Target, a single-stranded DNA-binding protein from unclassified Bacteroidota: MEQTVNKTVNKVELTGYMGADPSVFQISKNSKKAIVRMATNENFRNKVGDWEQRTSWHNVVLWGKLAEMADAELRKGMRISVAGRLSYRKYTGKDGQERFVTEVIASEVELLKAETKVSA

Starting binder, a nanobody: QVQLVESGGGLVQAGGSLRLSCAASGITVRNSNMGWYRQAPGKERELVAGILSGSSTTYYADSVKGRFTISRDNAKNTVYLQMNSLKPEDTAVYYCAALSEEEPYRVYWGQGTQVTVSS

The predicted pose of the binder on its target:
């Protein structure tokens, strides 16, 4: 069976706001890694009719050129759009306990303009 | 609280060797990307050697390849830089740095240790 016969999809698209400056680290002469934490919000009406907001936090991993762009241009509070895929990993913490991390491995990141209200 | 503490720097004659240590607390070196950087007077800080989180994958700058070796001791939570065949051009302040792969994914820097190589 060739590599493409049973198609699967692993795609994530996020639009939201950065919660901190990127964590950027040079891993080789020409390669950087950056980690961006971003928030997405959902508004929904609860059972009693009141609006509620749910915030989800995402760990977004950027490599190479994307990490360089993040280092140069991305800062806390900026609105961004991310396309990528889900990745799961685990590690053993200092206490000997396994921790599981969900990450978005970015293939595209775009800095968006802040929303502007138009006056009538 | 996270700390990276470098030690092992000093004055050495050209051709000599030094071993730098970076003792970490507050993070684990096993779960961190670790690097040694250096900065000579009037120059920008440069990455000299690195080792990736959870692996034996290493990087060396061309100027030190074959002379320097980065290694990690997870049990002592310490990263080393073995520097052999030292040259006057290696004179710099050497910094340990880490990108932790544990939340919150921060980058940490040590205070630096001076290495001086005399002719």
């Amino acid at each position: 069976m060739e590599q493409t016969v049973n198609k699967t999809v692993n795609k994530v698209e996020l639009t939201g706001y950065m919660g901190a400056d990127p964590s950027v680290f040079q891993i080789s002469k020409n390669s950087k890694k950056a980690i961006v934490r971003m928030a997405t919000n959902e508004n929904f009406r609860n059972k009693v009719g009141d609006w509620e907001q749910r915030t989800s936090w995402h760990n977004v991993v950027l490599w190479g050129k994307l990490a360089e762009m993040a280092d140069a241009e991305l800062r806390k509070g900026m609105r961004i759009s991310v396309a990528g895929r889900l990745s799961y990993r685990k590690y053993t913490g200092k206490d000997g306990q396994e921790r599981f991390v969900t990450e978005v491995i970015a293939s595209e990141v775009e800095l968006l303009k802040a929303e502007t209200k138009v006056s009538a | 609280q996270v700390q990276l503490v470098e030690s092992g720097g000093g004055l050495v004659q050209a051709g000599g060797s030094l071993r730098l240590s970076c003792a970490a607390s507050g993070i684990t070196v096993r779960n961190s990307n670790m690097g040694w950087y250096r900065q000579a007077p009037g120059k920008e800080r440069e990455l000299v050697a690195g080792i990736l989180s959870g692996s034996s994958t290493t990087y060396y700058a061309d100027s030190v390849k074959g002379r320097f070796t980065i290694s990690r001791d997870n049990a002592k939570n310490t990263v080393y830089l073995q520097m052999n065949s030292l040259k006057p051009e290696d004179t710099a302040v050497y910094y340990c740095a880490a990108l932790s792969e544990e939340e919150p994914y921060r980058v940490y820097w040590g205070q630096g240790t001076q290495v001086t190589v005399s002719s």

The site lies mostly on the target's strands. Target Phe25, Ile27, Ile35 and Tyr91 offer aromatic and aliphatic surface, while target Lys33, Arg37, Arg89 and Glu103 supply charge, and its Lys29 and Lys94 sit in loops. The nanobody meets this surface with all three binding loops (CDR1 to CDR3) and with framework residues Tyr37 and Leu47.

Numbering runs sequentially along each chain rather than by an antibody scheme. Every edit is to the binder, and each mutant is built on and compared with the reference, the best design so far. All structures and outcomes here are computed predictions, with none measured in a lab.

## Mutant 1

Gly26Pro/Leu99Tyr has much lower predicted affinity than the starting design. In CDR3, Leu99 rests against target Phe25, Lys33 and Ile35, while Gly26 in CDR1 only grazes target Lys94. Tyrosine may crowd the first spot and proline may strain the loop, but the mutant has no reliable placement to confirm either.

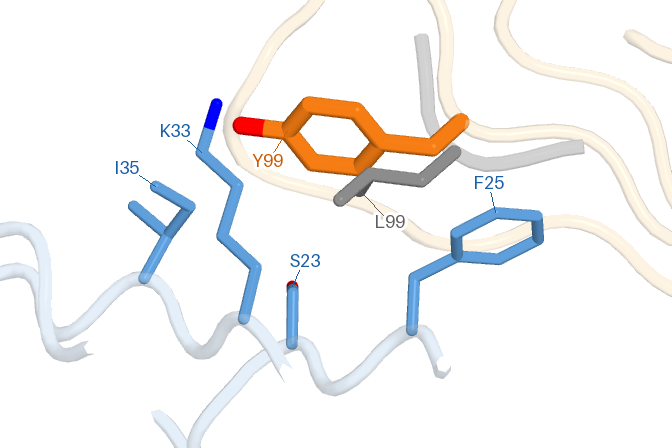
Leu99Tyr near target Phe25, Lys33 and Ile35, with the old side chain gray, the new one orange and target residues blue. In every panel, a dashed line is a polar contact in that particular model; a bond that most other predictions lack is treated as absent in the text.

## Mutant 2

With Gly26Tyr/Tyr105Asp, predicted binding is far weaker. Tyr105 in CDR3 lies against target Ile35 and Asn59 and hydrogen bonds to target Arg89 and Glu103. The mutant's pose is uncertain, but aspartate lacks the ring and its reach, and could be repelled by target Glu103.

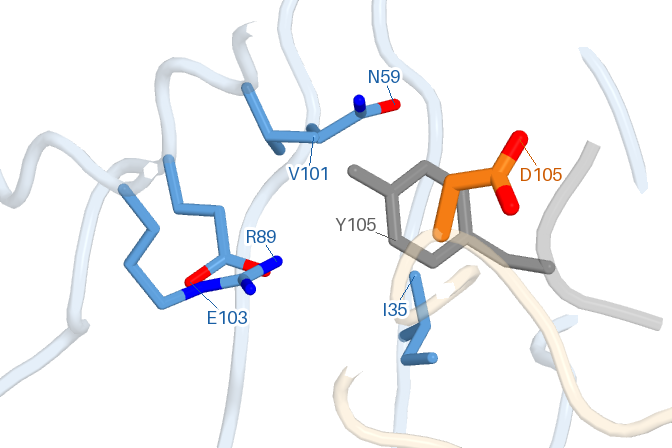
Tyr105Asp among target Ile35, Asn59, Arg89 and Glu103.

## Mutant 3

Tyr59Gln/Leu99Ala/Tyr105Gly/Val107Leu lowers predicted affinity sharply. Tyr59 in CDR2 normally covers target Ser28 and Lys29, and Val107 in CDR3 meets target Ser23 and Phe25. Removing two rings and most of Leu99 probably strips away too much packing, though no dependable complex emerges.

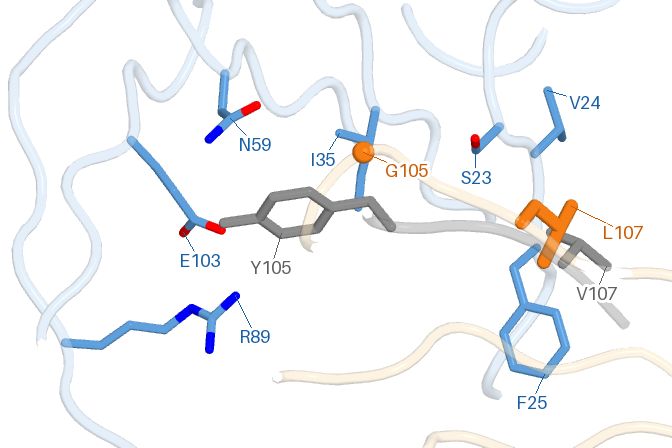
Tyr105Gly and Val107Leu beside target Ser23, Phe25, Ile35 and Asn59.

## Mutant 4

Predicted binding is much weaker for Thr28Glu/Tyr59Glu/Ala97Ser/Glu102Arg. In the reference, Thr28 touches target Lys94, Tyr59 hydrogen bonds to the backbone of target Lys29, and Glu102 leans on target Tyr91. The new contacts are unresolved; arginine may be unwelcome at a site already rich in positive charge.

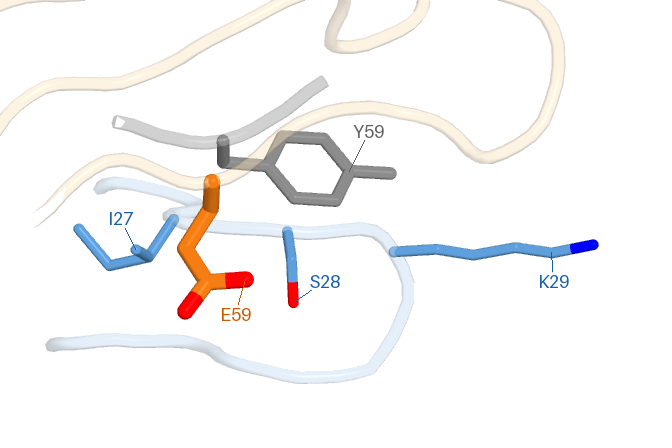
Tyr59Glu next to target Ile27, Ser28 and Lys29.

## Mutant 5

Thr28Ala/Ala97Gly/Leu99Ile/Tyr105Phe gives far lower predicted affinity, and its position on the target is unclear. Though chemically modest, these edits remove specific features. Phenylalanine lacks the hydroxyl with which Tyr105 can bond to target Arg89 and Glu103, and isoleucine branches differently beside target Phe25. Either could contribute.

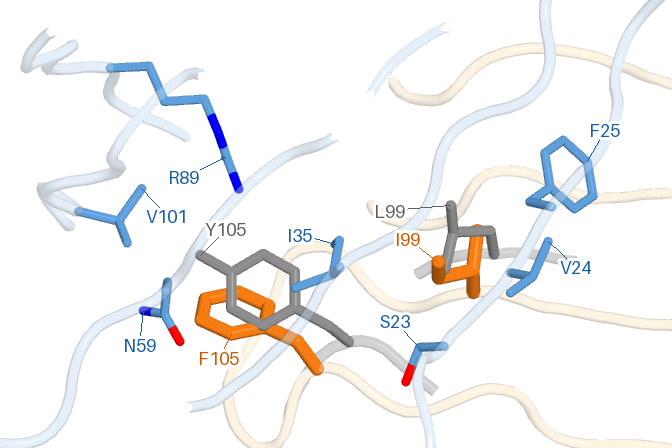
Tyr105Phe and Leu99Ile with target Phe25, Ile35, Asn59 and Arg89.

## Mutant 6

For Leu52Ile/Glu102Tyr, predicted binding is greatly weakened. Leu52 in CDR2 sits against target Ile27, and Glu102 in CDR3 against target Tyr91. Both replacements could in principle pack there, so the old contacts do not explain the loss, and no trustworthy new ones are available.

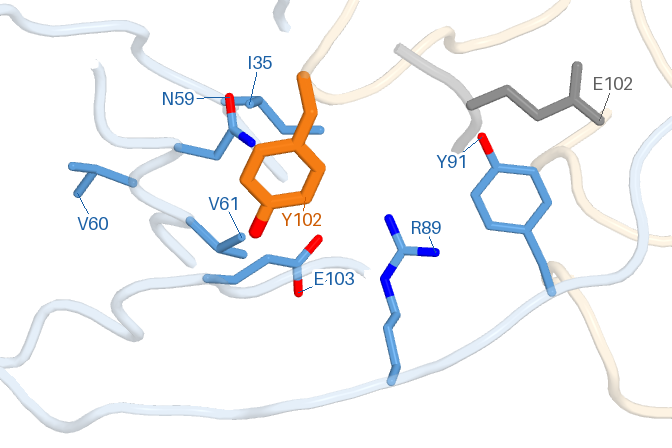
Glu102Tyr, laid onto the reference pose, near target Arg89 and Tyr91.

## Mutant 7

Arg30Tyr/Tyr105Val has lower predicted affinity. Val105 keeps contact with target Ile35 and reaches target Val101, but gives up the hydrogen bonds to target Ser23, Arg89 and Glu103. Tyr30 in CDR1 finds no lasting partner, where arginine brushed target Thr92.

Elsewhere, binder Glu101 and Glu103 gain contacts while binder Asn31, Leu47 and Tyr59 lose some. Hydrophobic packing at position 105 seems an incomplete substitute for tyrosine's polar network, although that edit is not tested alone.

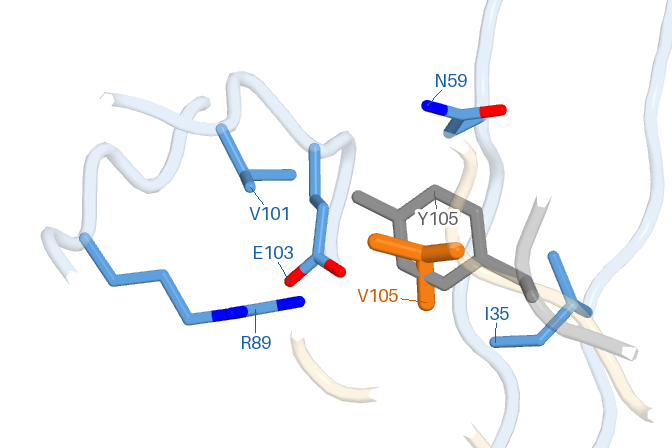
Tyr105Val amid target Ile35, Asn59, Arg89, Val101 and Glu103.

## Mutant 8

Asn31Leu/Leu52Ile/Tyr59Gln/Leu99Thr makes predicted binding much weaker, with no settled pose. Asn31 in CDR1 ordinarily touches target Tyr91 and hydrogen bonds to the backbone of target Thr92. A leucine side chain cannot make that bond, and the other edits may loosen packing in CDR2 and CDR3.

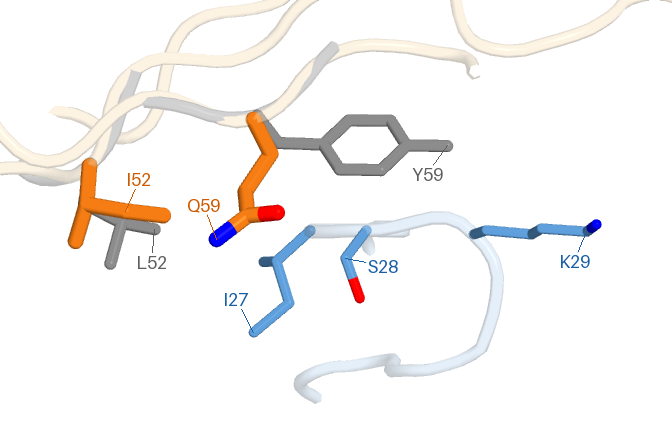
Tyr59Gln and Leu52Ile, overlaid on the reference pose, by target Ile27, Ser28 and Lys29.

## Mutant 9

Predicted affinity is far lower with Thr28Trp/Asn33Val/Leu99Arg/Tyr105Leu. Asn33 and Leu99 both contact target Phe25 in the reference. Arginine at 99 could bring like charge close to target Lys33, and leucine at 105 has no hydroxyl, but the geometry is too uncertain to assign a cause.

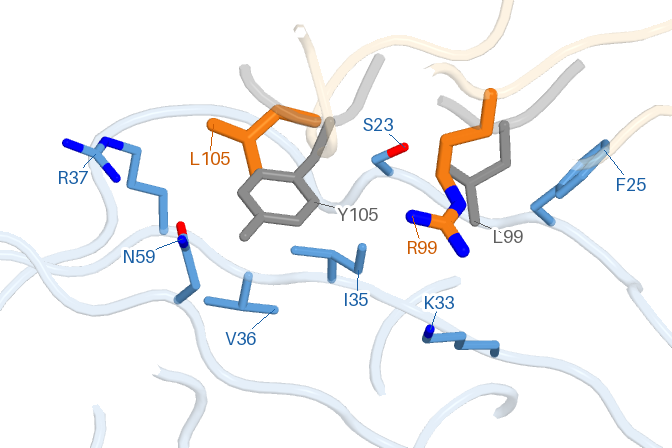
Tyr105Leu and Leu99Arg near target Phe25, Lys33, Ile35 and Asn59.

## Mutant 10

Arg30Ser/Asn33His/Ser55Gly/Glu102Asp shows much weaker predicted binding. His33 in CDR1 keeps asparagine's contact with target Phe25, extends to target Ile27 and Lys33, and hydrogen bonds to that lysine. Asp102 still meets target Tyr91, while Ser30 and Gly55 make no consistent contact.

However, Thr28 leaves target Lys94, Asn31 loses its bond to target Thr92, and Glu101 loses its salt bridge to target Arg89. These losses may outweigh the local gain.

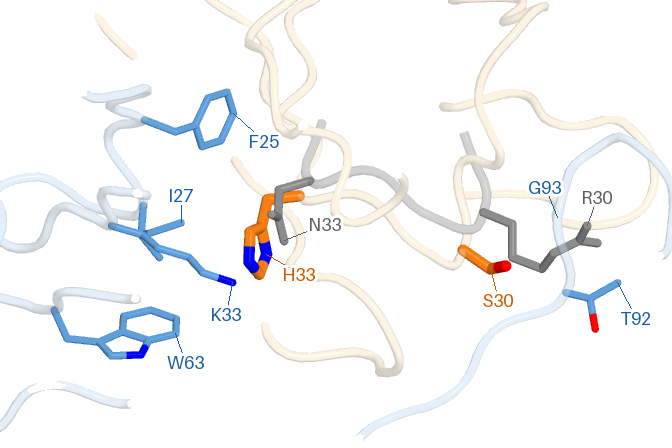
Asn33His and Arg30Ser with target Phe25, Ile27, Lys33 and Thr92.

## Mutant 11

With Asn33Thr/Ala97Ile/Glu102Asn/Arg106Met, predicted affinity is much lower. In CDR3 of the reference, Ala97 just reaches target Phe25 and Arg106 skims target Ser23. Isoleucine may be too bulky at 97, and asparagine shortens and neutralizes position 102. Without a credible pose, both explanations remain tentative.

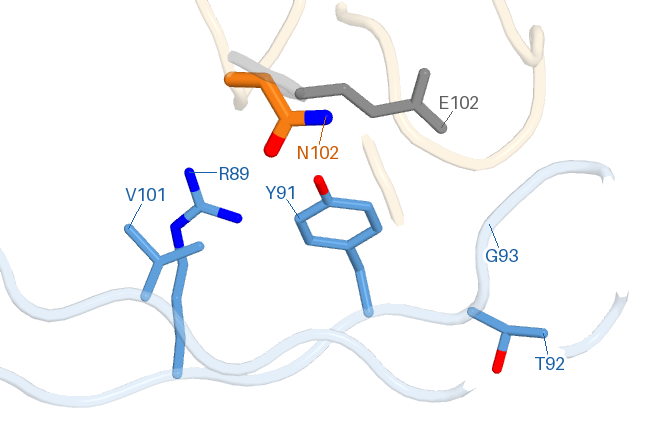
Glu102Asn, placed on the reference pose, beside target Arg89, Tyr91 and Thr92.

## Mutant 12

Asn31Leu/Gly35Gln/Leu52Phe/Tyr59Val weakens predicted binding severely. It adds bulk at Gly35, close to target Phe25, and at Leu52, against target Ile27, while removing side chains that hydrogen bond to the target backbone. Crowding and lost bonds are plausible causes, but the mutant cannot be placed reliably.

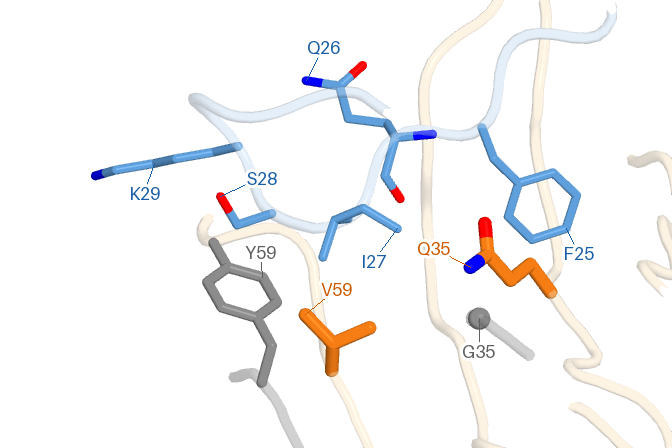
Tyr59Val and Gly35Gln along target Phe25 through Lys29.

## Mutant 13

Glu102Asp/Glu103Asp leaves predicted affinity far lower. In the reference, binder Glu103 forms a salt bridge with target Arg37 and a hydrogen bond with target Asn59. Both edits keep the charge but shorten the side chain by one carbon. Although the new arrangement is uncertain, this suggests that reach or loop shape matters as well as charge.

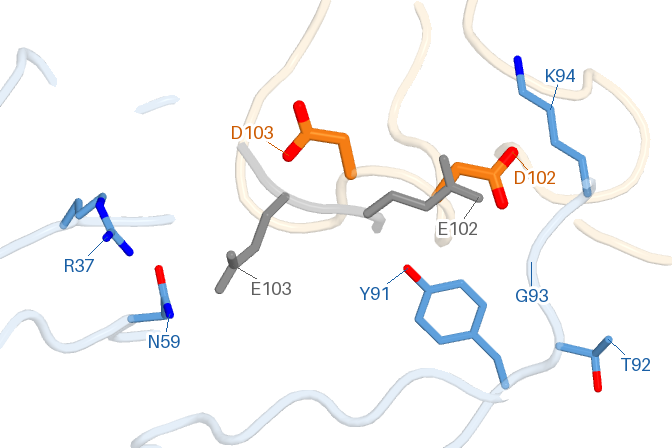
Glu102Asp and Glu103Asp near target Arg37, Asn59 and Tyr91.

## Mutant 14

Arg30Asn/Asn33His has much higher predicted affinity and replaces the starting design as the reference. Where Asn33 touched only target Phe25, His33 also lies against target Ile27 and Lys33 and hydrogen bonds to the lysine. A ring that can both pack and accept a hydrogen bond suits this mixed patch. Asn30 has no stable partner.

The gain comes despite lost contacts between Thr28 and target Lys94 and between Leu99 and target Ile35, and the loss of Glu101's salt bridge to target Arg89. Histidine is a plausible contributor, but it is not isolated, and its identical contacts in mutant 10 show that the accompanying edits matter.

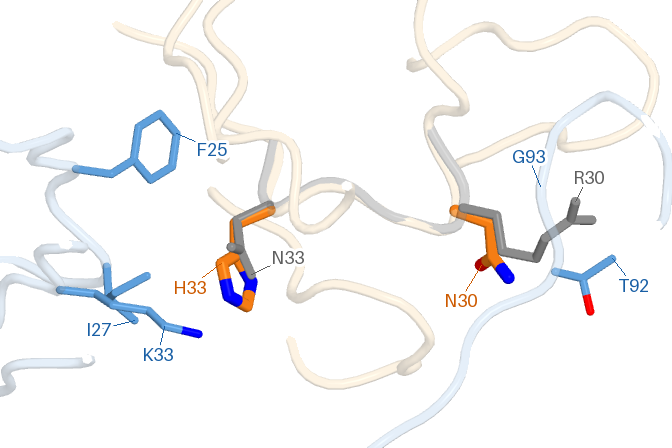
Asn33His and Arg30Asn with target Phe25, Ile27, Lys33 and Thr92.

## Mutant 15

Against the new reference, Leu52Ile/Ala97Ile/Glu102Tyr/Arg106Ser gives far weaker predicted binding and no convincing pose. Ala97 now sits against target Phe25 in the reference, perhaps leaving little room for isoleucine. The pair of edits from mutant 6 also recurs, so the cause cannot be narrowed to one position.

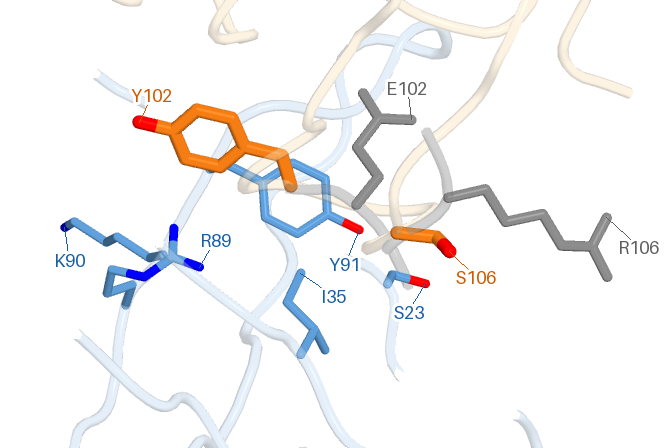
Glu102Tyr and Arg106Ser beside target Ser23, Ile35, Arg89 and Tyr91.

## Mutant 16

Predicted affinity is much lower for Asn30Ser/Ser53Tyr/Ser55Gly/Glu103Asp. Of the replaced residues, only binder Glu103 consistently engages the target. Shortening it may break the links to target Arg37 and Asn59, which would fit mutant 13. The complex is poorly defined, however, and the bulky Tyr53 in CDR2 could also contribute.

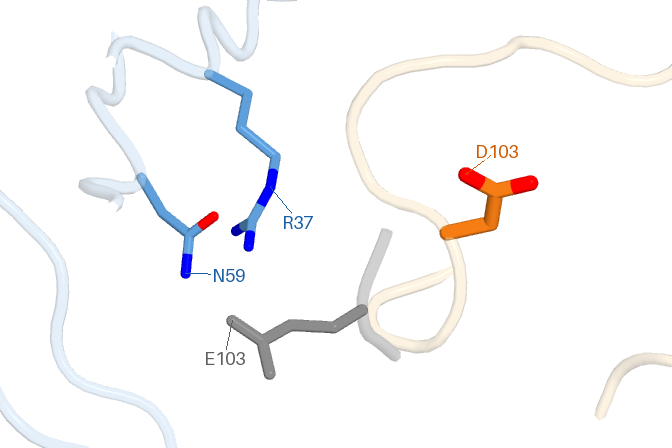
Glu103Asp, superimposed on the reference pose, with target Arg37 and Asn59.

## Mutant 17

Leu52Glu/Ser53Arg makes predicted binding far weaker. Glu52 still touches target Ile27, but sets a charge against a nonpolar side chain. Arg53 approaches the like-charged target Arg89, where serine had no regular contact.

Leu99 regains target Ile35 and Glu101 its bridge to target Arg89. Meanwhile His33 and Tyr59 lose their hydrogen bonds, and binder Glu103 loses its bridge to target Arg37. Poorly placed charges in CDR2 appear to disturb the wider interface.

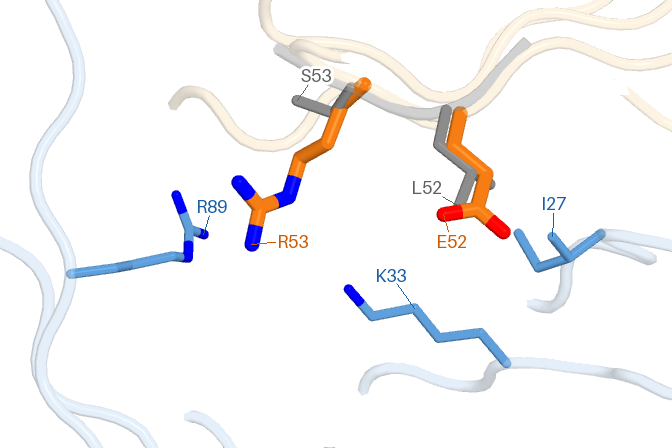
Leu52Glu and Ser53Arg near target Ile27, Lys33 and Arg89.

## Mutant 18

With Thr28Gln/Asn30Ser/Ser55Gly/Thr57Ser, predicted binding is stronger, and all four edits pass into the reference. Thr28 had only a glancing contact with target Lys94; the longer Gln28 rests against it and hydrogen bonds to the backbone of target Thr92. The other three positions make no persistent contact before or after, so glutamine is the likeliest source, though unproven.

Ser30, His33 and Gly55 also occur together in mutant 10. Their presence here casts suspicion on that mutant's Glu102Asp.

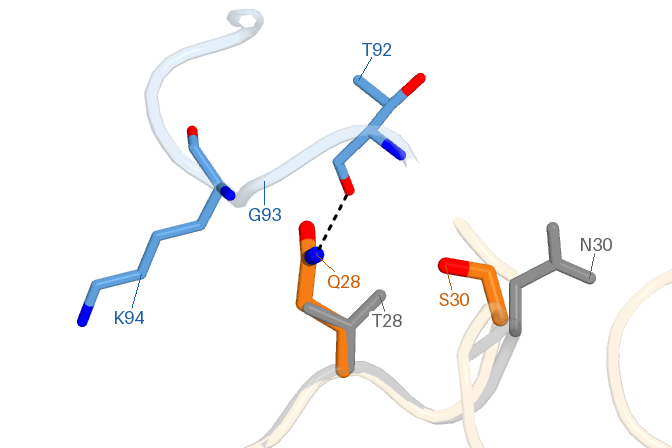
Thr28Gln and Asn30Ser alongside target Thr92, Gly93 and Lys94.

## Mutant 19

Gly35His/Val107Leu brings much lower predicted affinity. Gly35 hardly reached target Phe25, whereas His35 contacts target Ile27 and bonds to its backbone. Leu107 meets target Phe25 as valine did. Yet His33 loses its bond to target Lys33, Leu47 leaves target Gln26, and Leu52 leaves target Ile27. The added bulk may win its contacts by displacing neighbors.

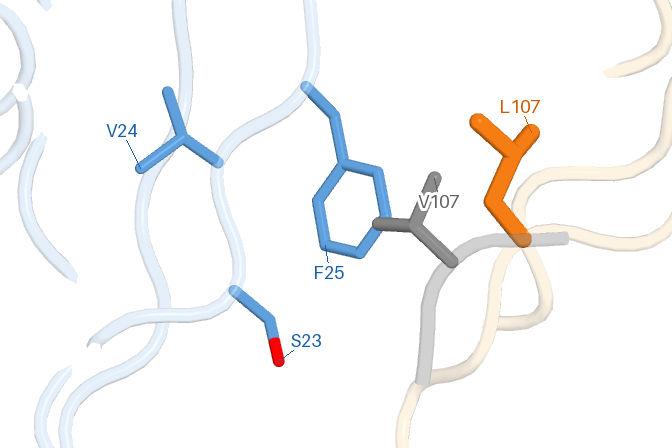
Val107Leu beside target Ser23, Val24 and Phe25.

## The resulting design and what the target favors

The best design is mutant 18, with much higher predicted affinity than the start. It carries Thr28Gln/Arg30Ser/Asn33His/Ser55Gly/Thr57Ser, and its interface is modelled with confidence.

Its sequence: QVQLVESGGGLVQAGGSLRLSCAASGIQVSNSHMGWYRQAPGKERELVAGILSGGSSTYYADSVKGRFTISRDNAKNTVYLQMNSLKPEDTAVYYCAALSEEEPYRVYWGQGTQVTVSS

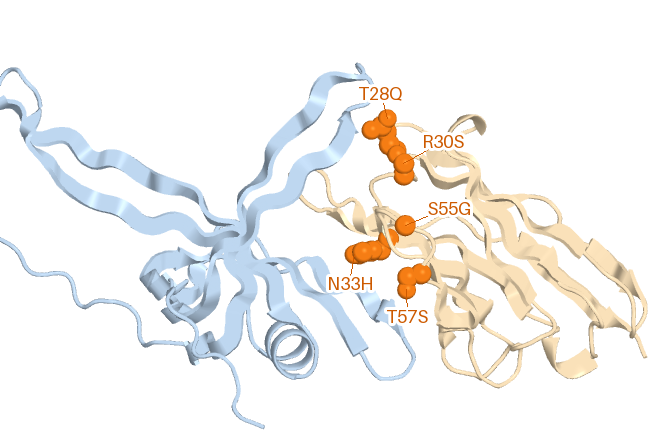
The whole complex, with the target pale blue, the binder pale orange and side chains that differ from the start as orange spheres.

The predictions favor polar side chains in CDR1 that both pack and hydrogen bond: histidine at 33 against target Phe25, Ile27 and Lys33, and the amides of Gln28 and Asn31 at the backbone of target Thr92. They favor keeping Leu47, Leu52 and Tyr59 along target Gln26 to Lys29, and the aliphatic Ala97, Leu99 and Val107 around target Phe25. The rest of CDR3 fares best with Tyr105, for its ring and hydroxyl, and with glutamates at 101, 102 and 103, facing target Lys33, Tyr91 and Arg37 respectively.

Because every mutant combines edits, preferences at single positions are inferences. Within that limit, the predictions argue against shortening the binder's Glu102 and Glu103, replacing Tyr59, Leu99 or Tyr105, enlarging Gly35 or Ala97, and adding charge at 52 and 53. They favor leaving CDR3 intact and adding CDR1 contacts that do not crowd the existing packing.